How does a small protein grip helices that are lined with charged side chains? Each charge it covers gives up contact with water and needs compensation, while the few nonpolar patches must be matched in shape. That is the problem posed by this site on a PucR family transcriptional regulator from Bacillales.

Target sequence: MMLKFRLAFSTPFQAMGNFSQSYIDCDLALKISDESEVFISYAELEPKALIYKIDRAWVEKFTTRIMNKTLDKYADTLETFFKNNLNIQQTADDLFIHRNTLIYRLSKIEKATGYNPKRFKDALTLQLVLWSDKKLKSEEFAN

Starting binder, a nanobody: DVQLVESGGGLVQPGGSLRLSCAASESIDNFYRMAWYRQGPGEQRELVAVIYDDDRQRYADSVKGRFTISRDNAKNMVYLLMSNLRPEDTAVYYCNRYYFGPWGQGTQVTVSS

Predicted starting complex, target first:
């Protein structure tokens, strides 16, 4: 489902009093969306929104334990890899790099974090920490 | 969790300088970030400066050009060099590995003529 202007749908439900807590509001949806996206899918938003609902102290400890300069350096590579469903060749193509360069970067991430991006449970952990780090950084000097 | 002990605060005149120190109870080699926060009288705690494990630094607008954060991994220390101090810099200063807590006792900086 593509979401561009969800406000119109959530206003009638808020007037009925039962809907607002079940849904991501427009402010949160815009906050967690990439700036380059014109349309966002609710299905893509839901896992990100969990990070914004989790107790902040837990998110801080989780993020700080796992993030390092290597993971930060290759965050875009890793996000692209996850977006491509762990497909090495498609990711290398999208990044305009050789597949051997991508394999090298994924190996560096594993060595630096102890998580193998090619294993689903490890990829899940890495994706959660990347989302968490982006959230915390966007909030640390907000004026 | 790791224990962080702040020191180096004191009473200083406007325009003066201080260096704050943050001593860690563990090696900081693998700490992704270390930060200084401050809380003035009746104010909310605010982020002042951040240093990452590759020595990238970020600063609040109110202290840019006057404060410098640094880390010495060999000594397990993080520093905040404060220059050209102003009365509005008066606060308790805290260092922290996490974005929001837990907090130590901090070190008081008072800028008064």
């Amino acid at each position: 489902m593509m979401l561009k202007f969800r406000l119109a749908f959530s206003t009638p439900f808020q007037a009925m009093g039962n809907f607002s807590q079940s849904y991501i509001d427009c402010d949160l949806a815009l906050k967690i969306s990439d700036e380059s996206e014109v349309f966002i899918s609710y299905a893509e938003l839901e896992p990100k929104a969990l990070i914004y609902k989790i107790d902040r102290a837990w998110v801080e400890k989780f993020t700080t334990r796992i993030m390092n300069k290597t993971l930060d350096k290759y965050a875009d590579t890793l996000e692209t890899f996850f977006k491509n469903n762990l497909n090495i060749q498609q990711t290398a193509d999208d990044l305009f790099i050789h597949r051997n360069t991508l394999i090298y970067r994924l190996s560096k991430i594993e060595k630096a974090t102890g998580y193998n991006p090619k294993r689903f449970k490890d990829a899940l952990t890495l994706q959660l920490v990347l989302w968490s780090d982006k959230k915390l950084k966007s909030e640390e000097f907000a004026n | 969790d790791v224990q962080l002990v702040e020191s180096g605060g004191g009473l200083v005149q406007p325009g003066g300088s201080l260096r704050l120190s943050c001593a860690a109870s563990e090696s900081i080699d693998n700490f992704y970030r270390m930060a200084w926060y401050r809380q003035g009288p009746g104010e909310q705690r605010e982020l002042v400066a951040v240093i990452y494990d590759d020595d990238r630094q970020r600063y609040a607008d109110s202290v840019k050009g006057r404060f410098t954060i640094s880390r010495d991994n060999a000594k397990n220390m993080v520093y905040l060099l404060m220059s050209n101090l102003r009365p509005e810099d008066t606060a308790v200063y805290y260092c922290n590995r996490y974005y929001f807590g837990p907090w130590g006792q901090g070190t008081q900086v008072t800028v008064s003529s």

Every structure and outcome here is computed, and none comes from a binding measurement. Residues are numbered sequentially along each chain, not by an antibody scheme. Substitutions are always in the binder, mostly in or beside its three binding loops (CDR1 to CDR3). Each mutant is built on and compared with the working design, the best so far. Initially that is the starting binder, which has no reliable modelled position on the target.

## Mutant 1

Q: Suppose we introduce Arg58Asp in CDR2, where the arginine has no established contacts. What happens to predicted binding?

A: It decreases. The mutant also lacks a reliable pose, so contacts cannot explain the cost of this charge reversal.

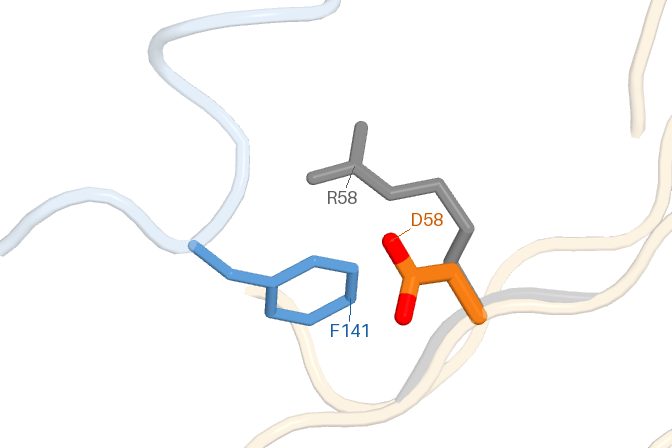
Arg58Asp near target Phe141, with the old side chain gray, the new one orange and target residues blue. Throughout, dashed lines are the polar contacts of just the one model drawn; the text goes by what most predictions agree on, which may be fewer bonds.

## Mutant 2

Q: Arg33, in CDR1, has no defined partner either. Is the binder predicted to bind better with Arg33Glu?

A: No, worse. Its placement remains uncertain, leaving no structural explanation.

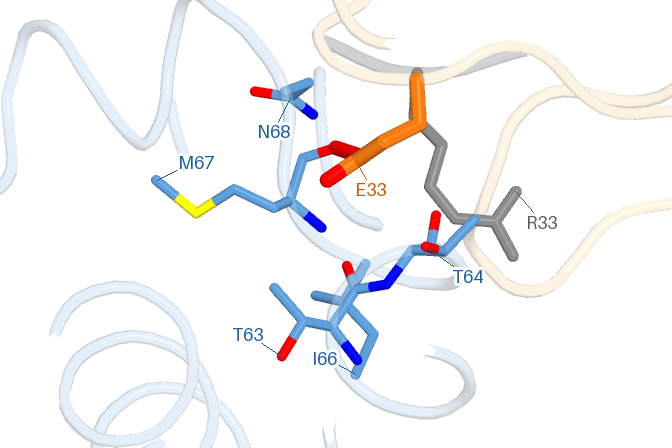
Arg33Glu with target Thr63, Thr64, Met67 and Asn68.

## Mutant 3

Q: Arg33Asn/Tyr99Ala shortens side chains in CDR1 and CDR3, neither with known contacts. Is predicted binding diminished?

A: Yes, diminished. No dependable pose emerges, and the two effects cannot be separated. The starting binder remains the working design.

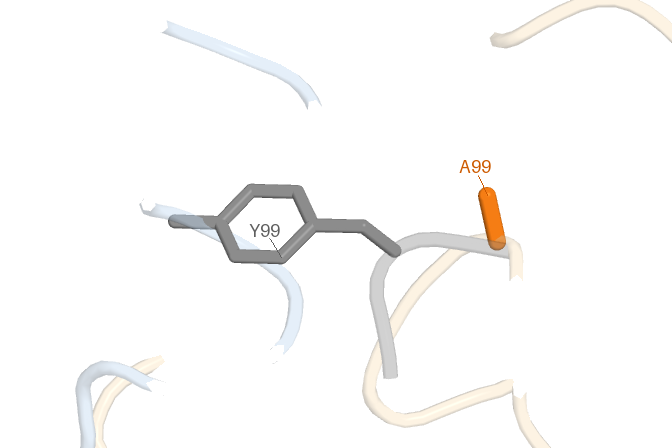
Tyr99Ala, with no target residue near enough to draw.

## Mutant 4

Q: Tyr99His/Gly101Ser alters two CDR3 residues that have no assigned contacts. How would you characterise the predicted outcome?

A: Improved binding, now with a credible pose. His99 hydrogen-bonds to target Glu60, whose carboxylate suits an imidazole donor. Ser101 makes no consistent contact but might influence the loop's shape, so neither substitution earns sole credit. Both enter the working design.

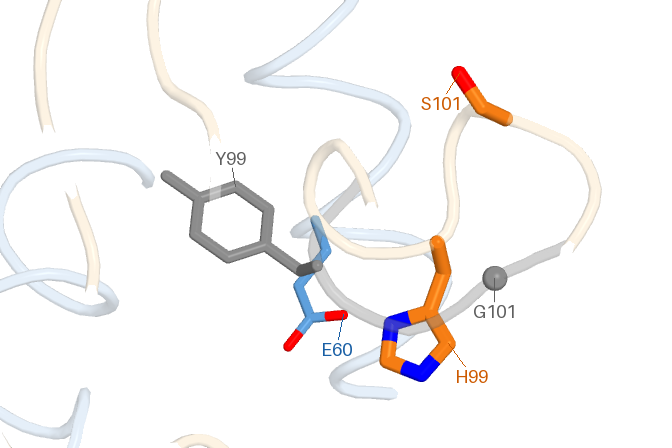
Tyr99His/Gly101Ser with target Glu60.

## Mutant 5

Q: In CDR2, Tyr52 lies against target Lys137 and Glu140 and hydrogen-bonds to the latter. Gain, loss or no change from Tyr52Phe?

A: A large predicted loss, and the pose becomes unreliable. Phenylalanine lacks only the hydroxyl, which suggests that the bond to Glu140 matters and the ring alone is insufficient.

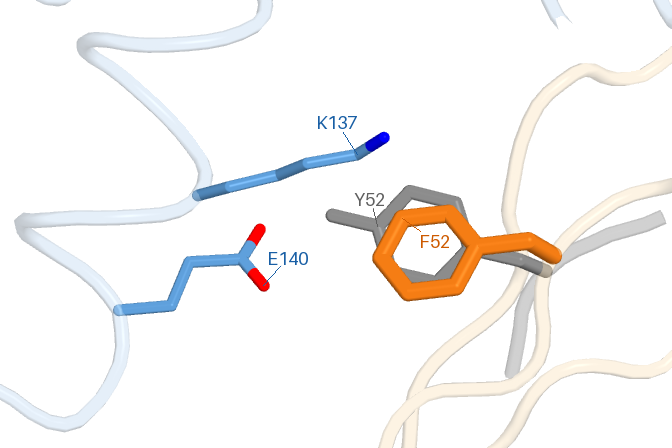
Tyr52Phe with target Lys137 and Glu140.

## Mutant 6

Q: Asp53, in CDR2, rests on target Lys69 and hydrogen-bonds to its backbone, close to target Asp72. Is Asp53Ser an improvement or a regression?

A: An improvement in predicted binding. Ser53 still touches Lys69 and now hydrogen-bonds to Asp72, probably replacing repulsion between two acids with an attraction. Elsewhere, binder Arg97 settles against target Thr64, while binder Arg33 loses its hydrogen bond to that threonine. Ser53 is carried forward.

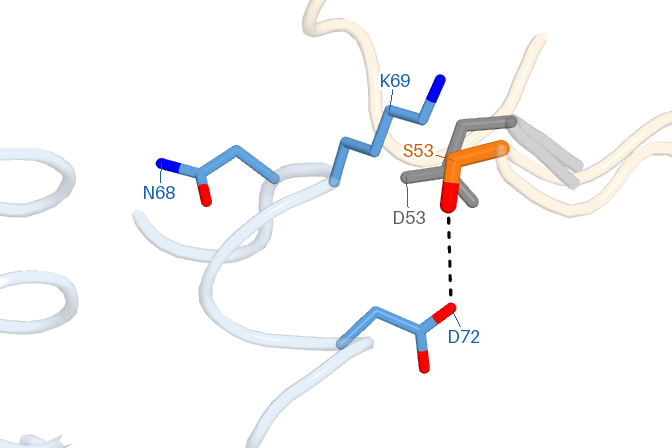
Asp53Ser with target Asn68, Lys69 and Asp72.

## Mutant 7

Q: In CDR1, Asn30 makes a backbone-to-backbone hydrogen bond with target Lys69. Tyr32 nestles against target Met67, Asn68, Asp72 and Asp133, and hydrogen-bonds to Asp133 and Lys137. What happens if we introduce Asn30Tyr/Tyr32Lys?

A: Predicted binding drops sharply, and the binder can no longer be placed with confidence. Losing the well-connected Tyr32 is a plausible cause, though this pair alone cannot establish it.

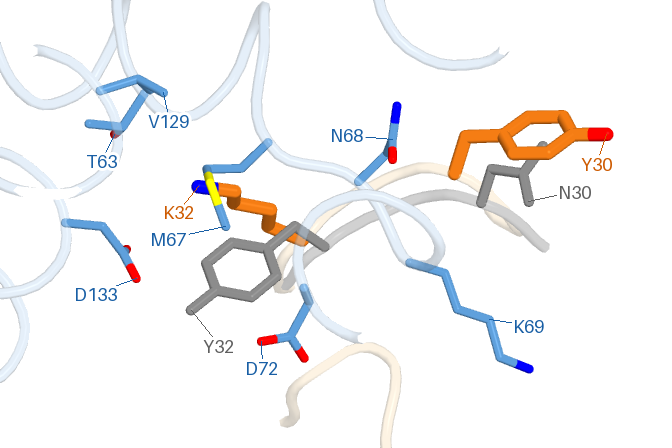
Asn30Tyr/Tyr32Lys with target Met67, Asn68, Lys69, Asp72 and Asp133.

## Mutant 8

Q: Arg33 hydrogen-bonds to target Thr63 and forms a salt bridge with Asp133. Tyr52 touches target Lys137 and bonds to Glu140. Does the binder do better with Arg33Tyr/Tyr52Lys?

A: No, it is predicted to bind far worse, with no trustworthy pose. Either substitution could be responsible, although Mutant 5 already suggests that position 52 is sensitive.

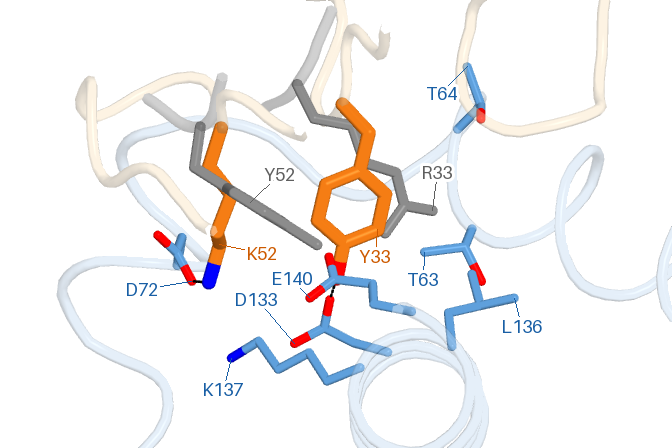
Arg33Tyr/Tyr52Lys with target Thr63, Asp133, Lys137 and Glu140.

## Mutant 9

Q: Tyr32 spans the target surface from Met67, Asn68 and Asp72 to Asp133 and Lys137. Is binding diminished by Tyr32Lys alone?

A: Yes, greatly, according to the prediction, and no clear pose remains. This substitution could therefore account for Mutant 7 by itself. Despite the nearby acids, a flexible amine apparently cannot replace a broad ring with a hydroxyl that both donates and accepts hydrogen bonds.

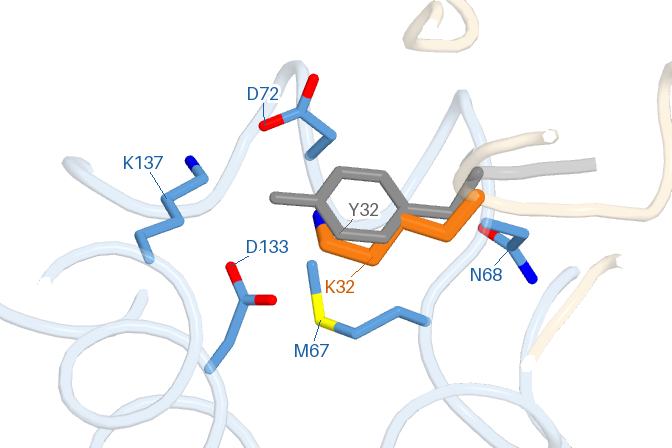
Tyr32Lys with target Met67, Asn68, Asp72, Asp133 and Lys137.

## Mutant 10

Q: Arg33 links target Thr63 and Asp133. How would you characterise the outcome of Arg33Lys?

A: Impaired binding is predicted. Lys33 leaves both partners for a salt bridge with target Glu140, and binder His99 comes to rest against target Glu60. The charge is preserved, so arginine's advantage may lie in its longer reach and additional hydrogen-bond donors.

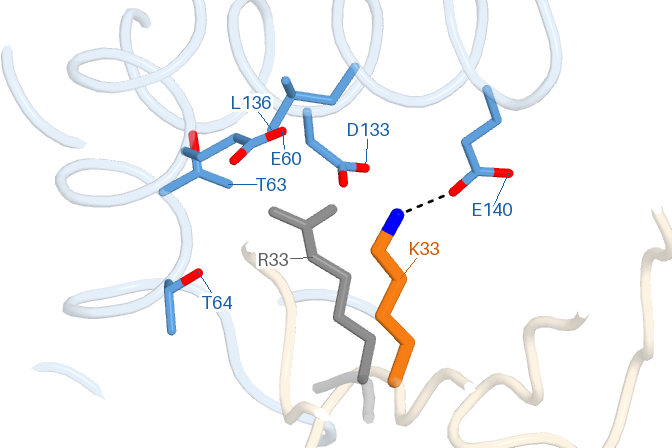
Arg33Lys with target Thr63, Asp133 and Glu140.

## Mutant 11

Q: Arg33 engages target Thr63 and Asp133, while Ser53 touches target Lys69 and bonds to Asp72. Gain, loss or no change from Arg33Ile/Ser53Ala?

A: A heavy predicted loss, leaving the pose uncertain. Neither new side chain can hydrogen-bond to the target's acids, which may explain it, but their separate contributions are unknown.

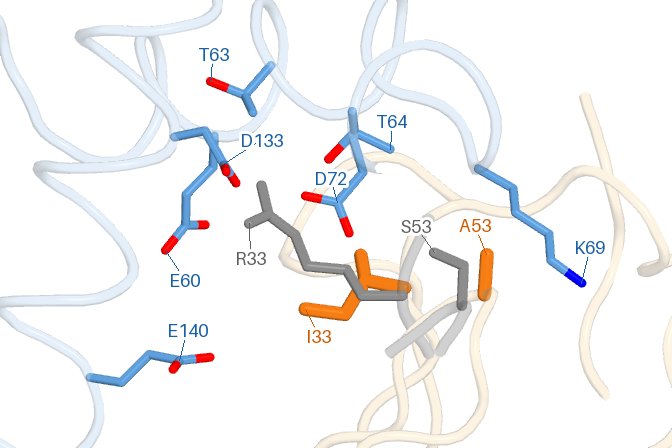
Arg33Ile/Ser53Ala with target Thr63, Lys69, Asp72 and Asp133.

## Mutant 12

Q: Tyr98, in CDR3, leans on target Glu60 and hydrogen-bonds to Glu140, and Arg33 holds target Thr63 and Asp133. Is Arg33Leu/Tyr98Phe an improvement or a regression?

A: A major regression in predicted binding, without a convincing pose. Polar groups facing acids are again removed. Because Arg33 changes too, this does not show that the Tyr98 hydroxyl is needed.

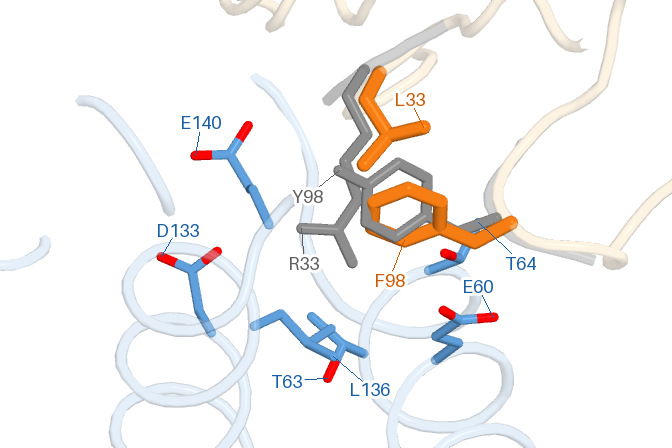
Arg33Leu/Tyr98Phe with target Glu60, Thr63, Asp133 and Glu140.

## Mutant 13

Q: Asn30 bonds through its backbone to target Lys69, and Phe100, in CDR3, sits against target Lys61, Thr64 and Arg65. What happens if we introduce Asn30Asp/Phe100His?

A: Predicted binding increases. Asp30 keeps the backbone bond. His100 lies against target Arg56, Ala57 and Glu60, making both side-chain and backbone hydrogen bonds with Glu60. Binder His99 switches to a backbone bond with Glu60, and binder Arg33 exchanges Thr63 and Asp133 for a salt bridge with Glu140. A polar ring may suit this charged helix better, but neither substitution is tested alone. Both join the working design.

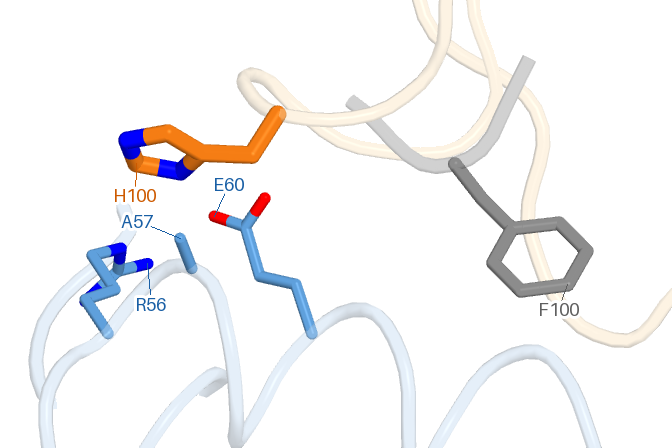
Phe100His with target Arg56, Ala57 and Glu60.

## Mutant 14

Q: Asp30 retains the backbone link to target Lys69, and Tyr98 now rests on target Glu60 and Leu136. Does the binder do better with Asp30Glu/Tyr98Lys?

A: No, predicted binding is much worse, and the pose is no longer dependable. Lysine may be a poor substitute for a ring against Leu136, although Glu30 could also contribute.

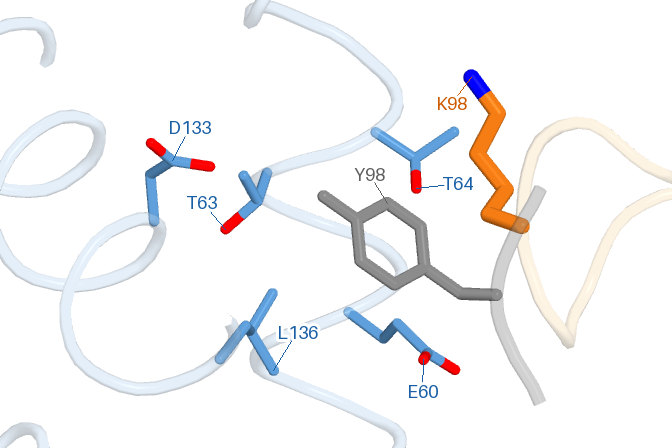
Tyr98Lys with target Glu60, Asp133 and Leu136.

## Mutant 15

Q: Tyr98 contacts target Glu60 and Leu136. Is binding diminished by Tyr98Asn?

A: Yes, a steep fall is predicted. Asn98 still touches Glu60 and gains a hydrogen bond to target Thr64, but loses Leu136, while binder His100 loses target Arg56. The new bond seemingly cannot make up for the ring's packing.

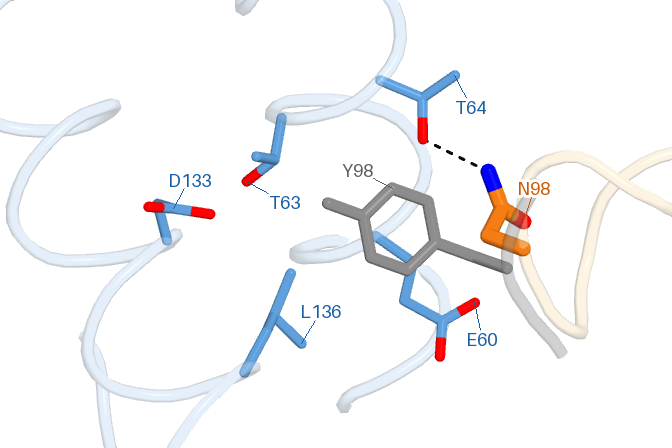
Tyr98Asn with target Glu60, Thr64 and Leu136.

## What the target wants

The best design is Mutant 13, which carries Asn30Asp/Asp53Ser/Tyr99His/Phe100His/Gly101Ser. It has a confidently modelled interface and is predicted to bind far better than the starting binder.

Final sequence: DVQLVESGGGLVQPGGSLRLSCAASESIDDFYRMAWYRQGPGEQRELVAVIYSDDRQRYADSVKGRFTISRDNAKNMVYLLMSNLRPEDTAVYYCNRYHHSPWGQGTQVTVSS

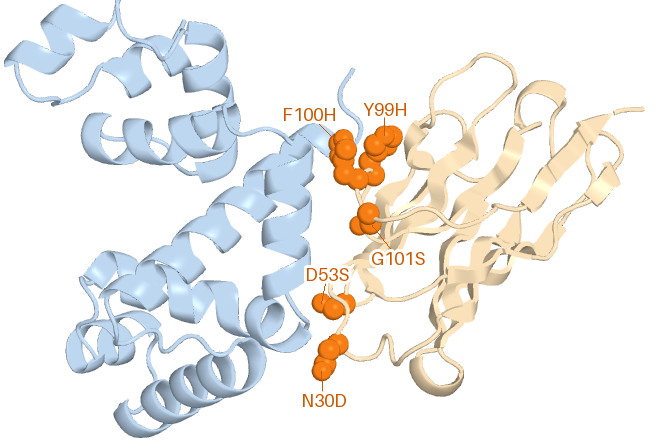
The final complex, with the target pale blue, the binder pale orange and the side chains that differ from the start as orange spheres.

The predictions favor rings that combine packing with hydrogen bonding. Binder Tyr32 covers the target around Met67 and bonds to Asp133 and Lys137, while Tyr52 offers its hydroxyl to target Glu140. Position 98 appears to need a large ring against target Leu136. Histidines at 99 and 100 engage target Glu60, though each arrived with a second substitution.

Arginine is favored at binder positions 33 and 58, both forming salt bridges with target Glu140 in the final model. Position 53 favors a small neutral donor beside target Asp72. Binder Leu47, Val50 and Ala60 supply nonpolar contacts to target Phe141, but go untested.

The predictions argue against acids at binder positions 33, 53 and 58, against removing the Tyr52 hydroxyl, and against trading the rings at 32 or 98 for slimmer polar side chains. Even substitutions that look conservative, such as arginine to lysine, can carry a predicted cost here.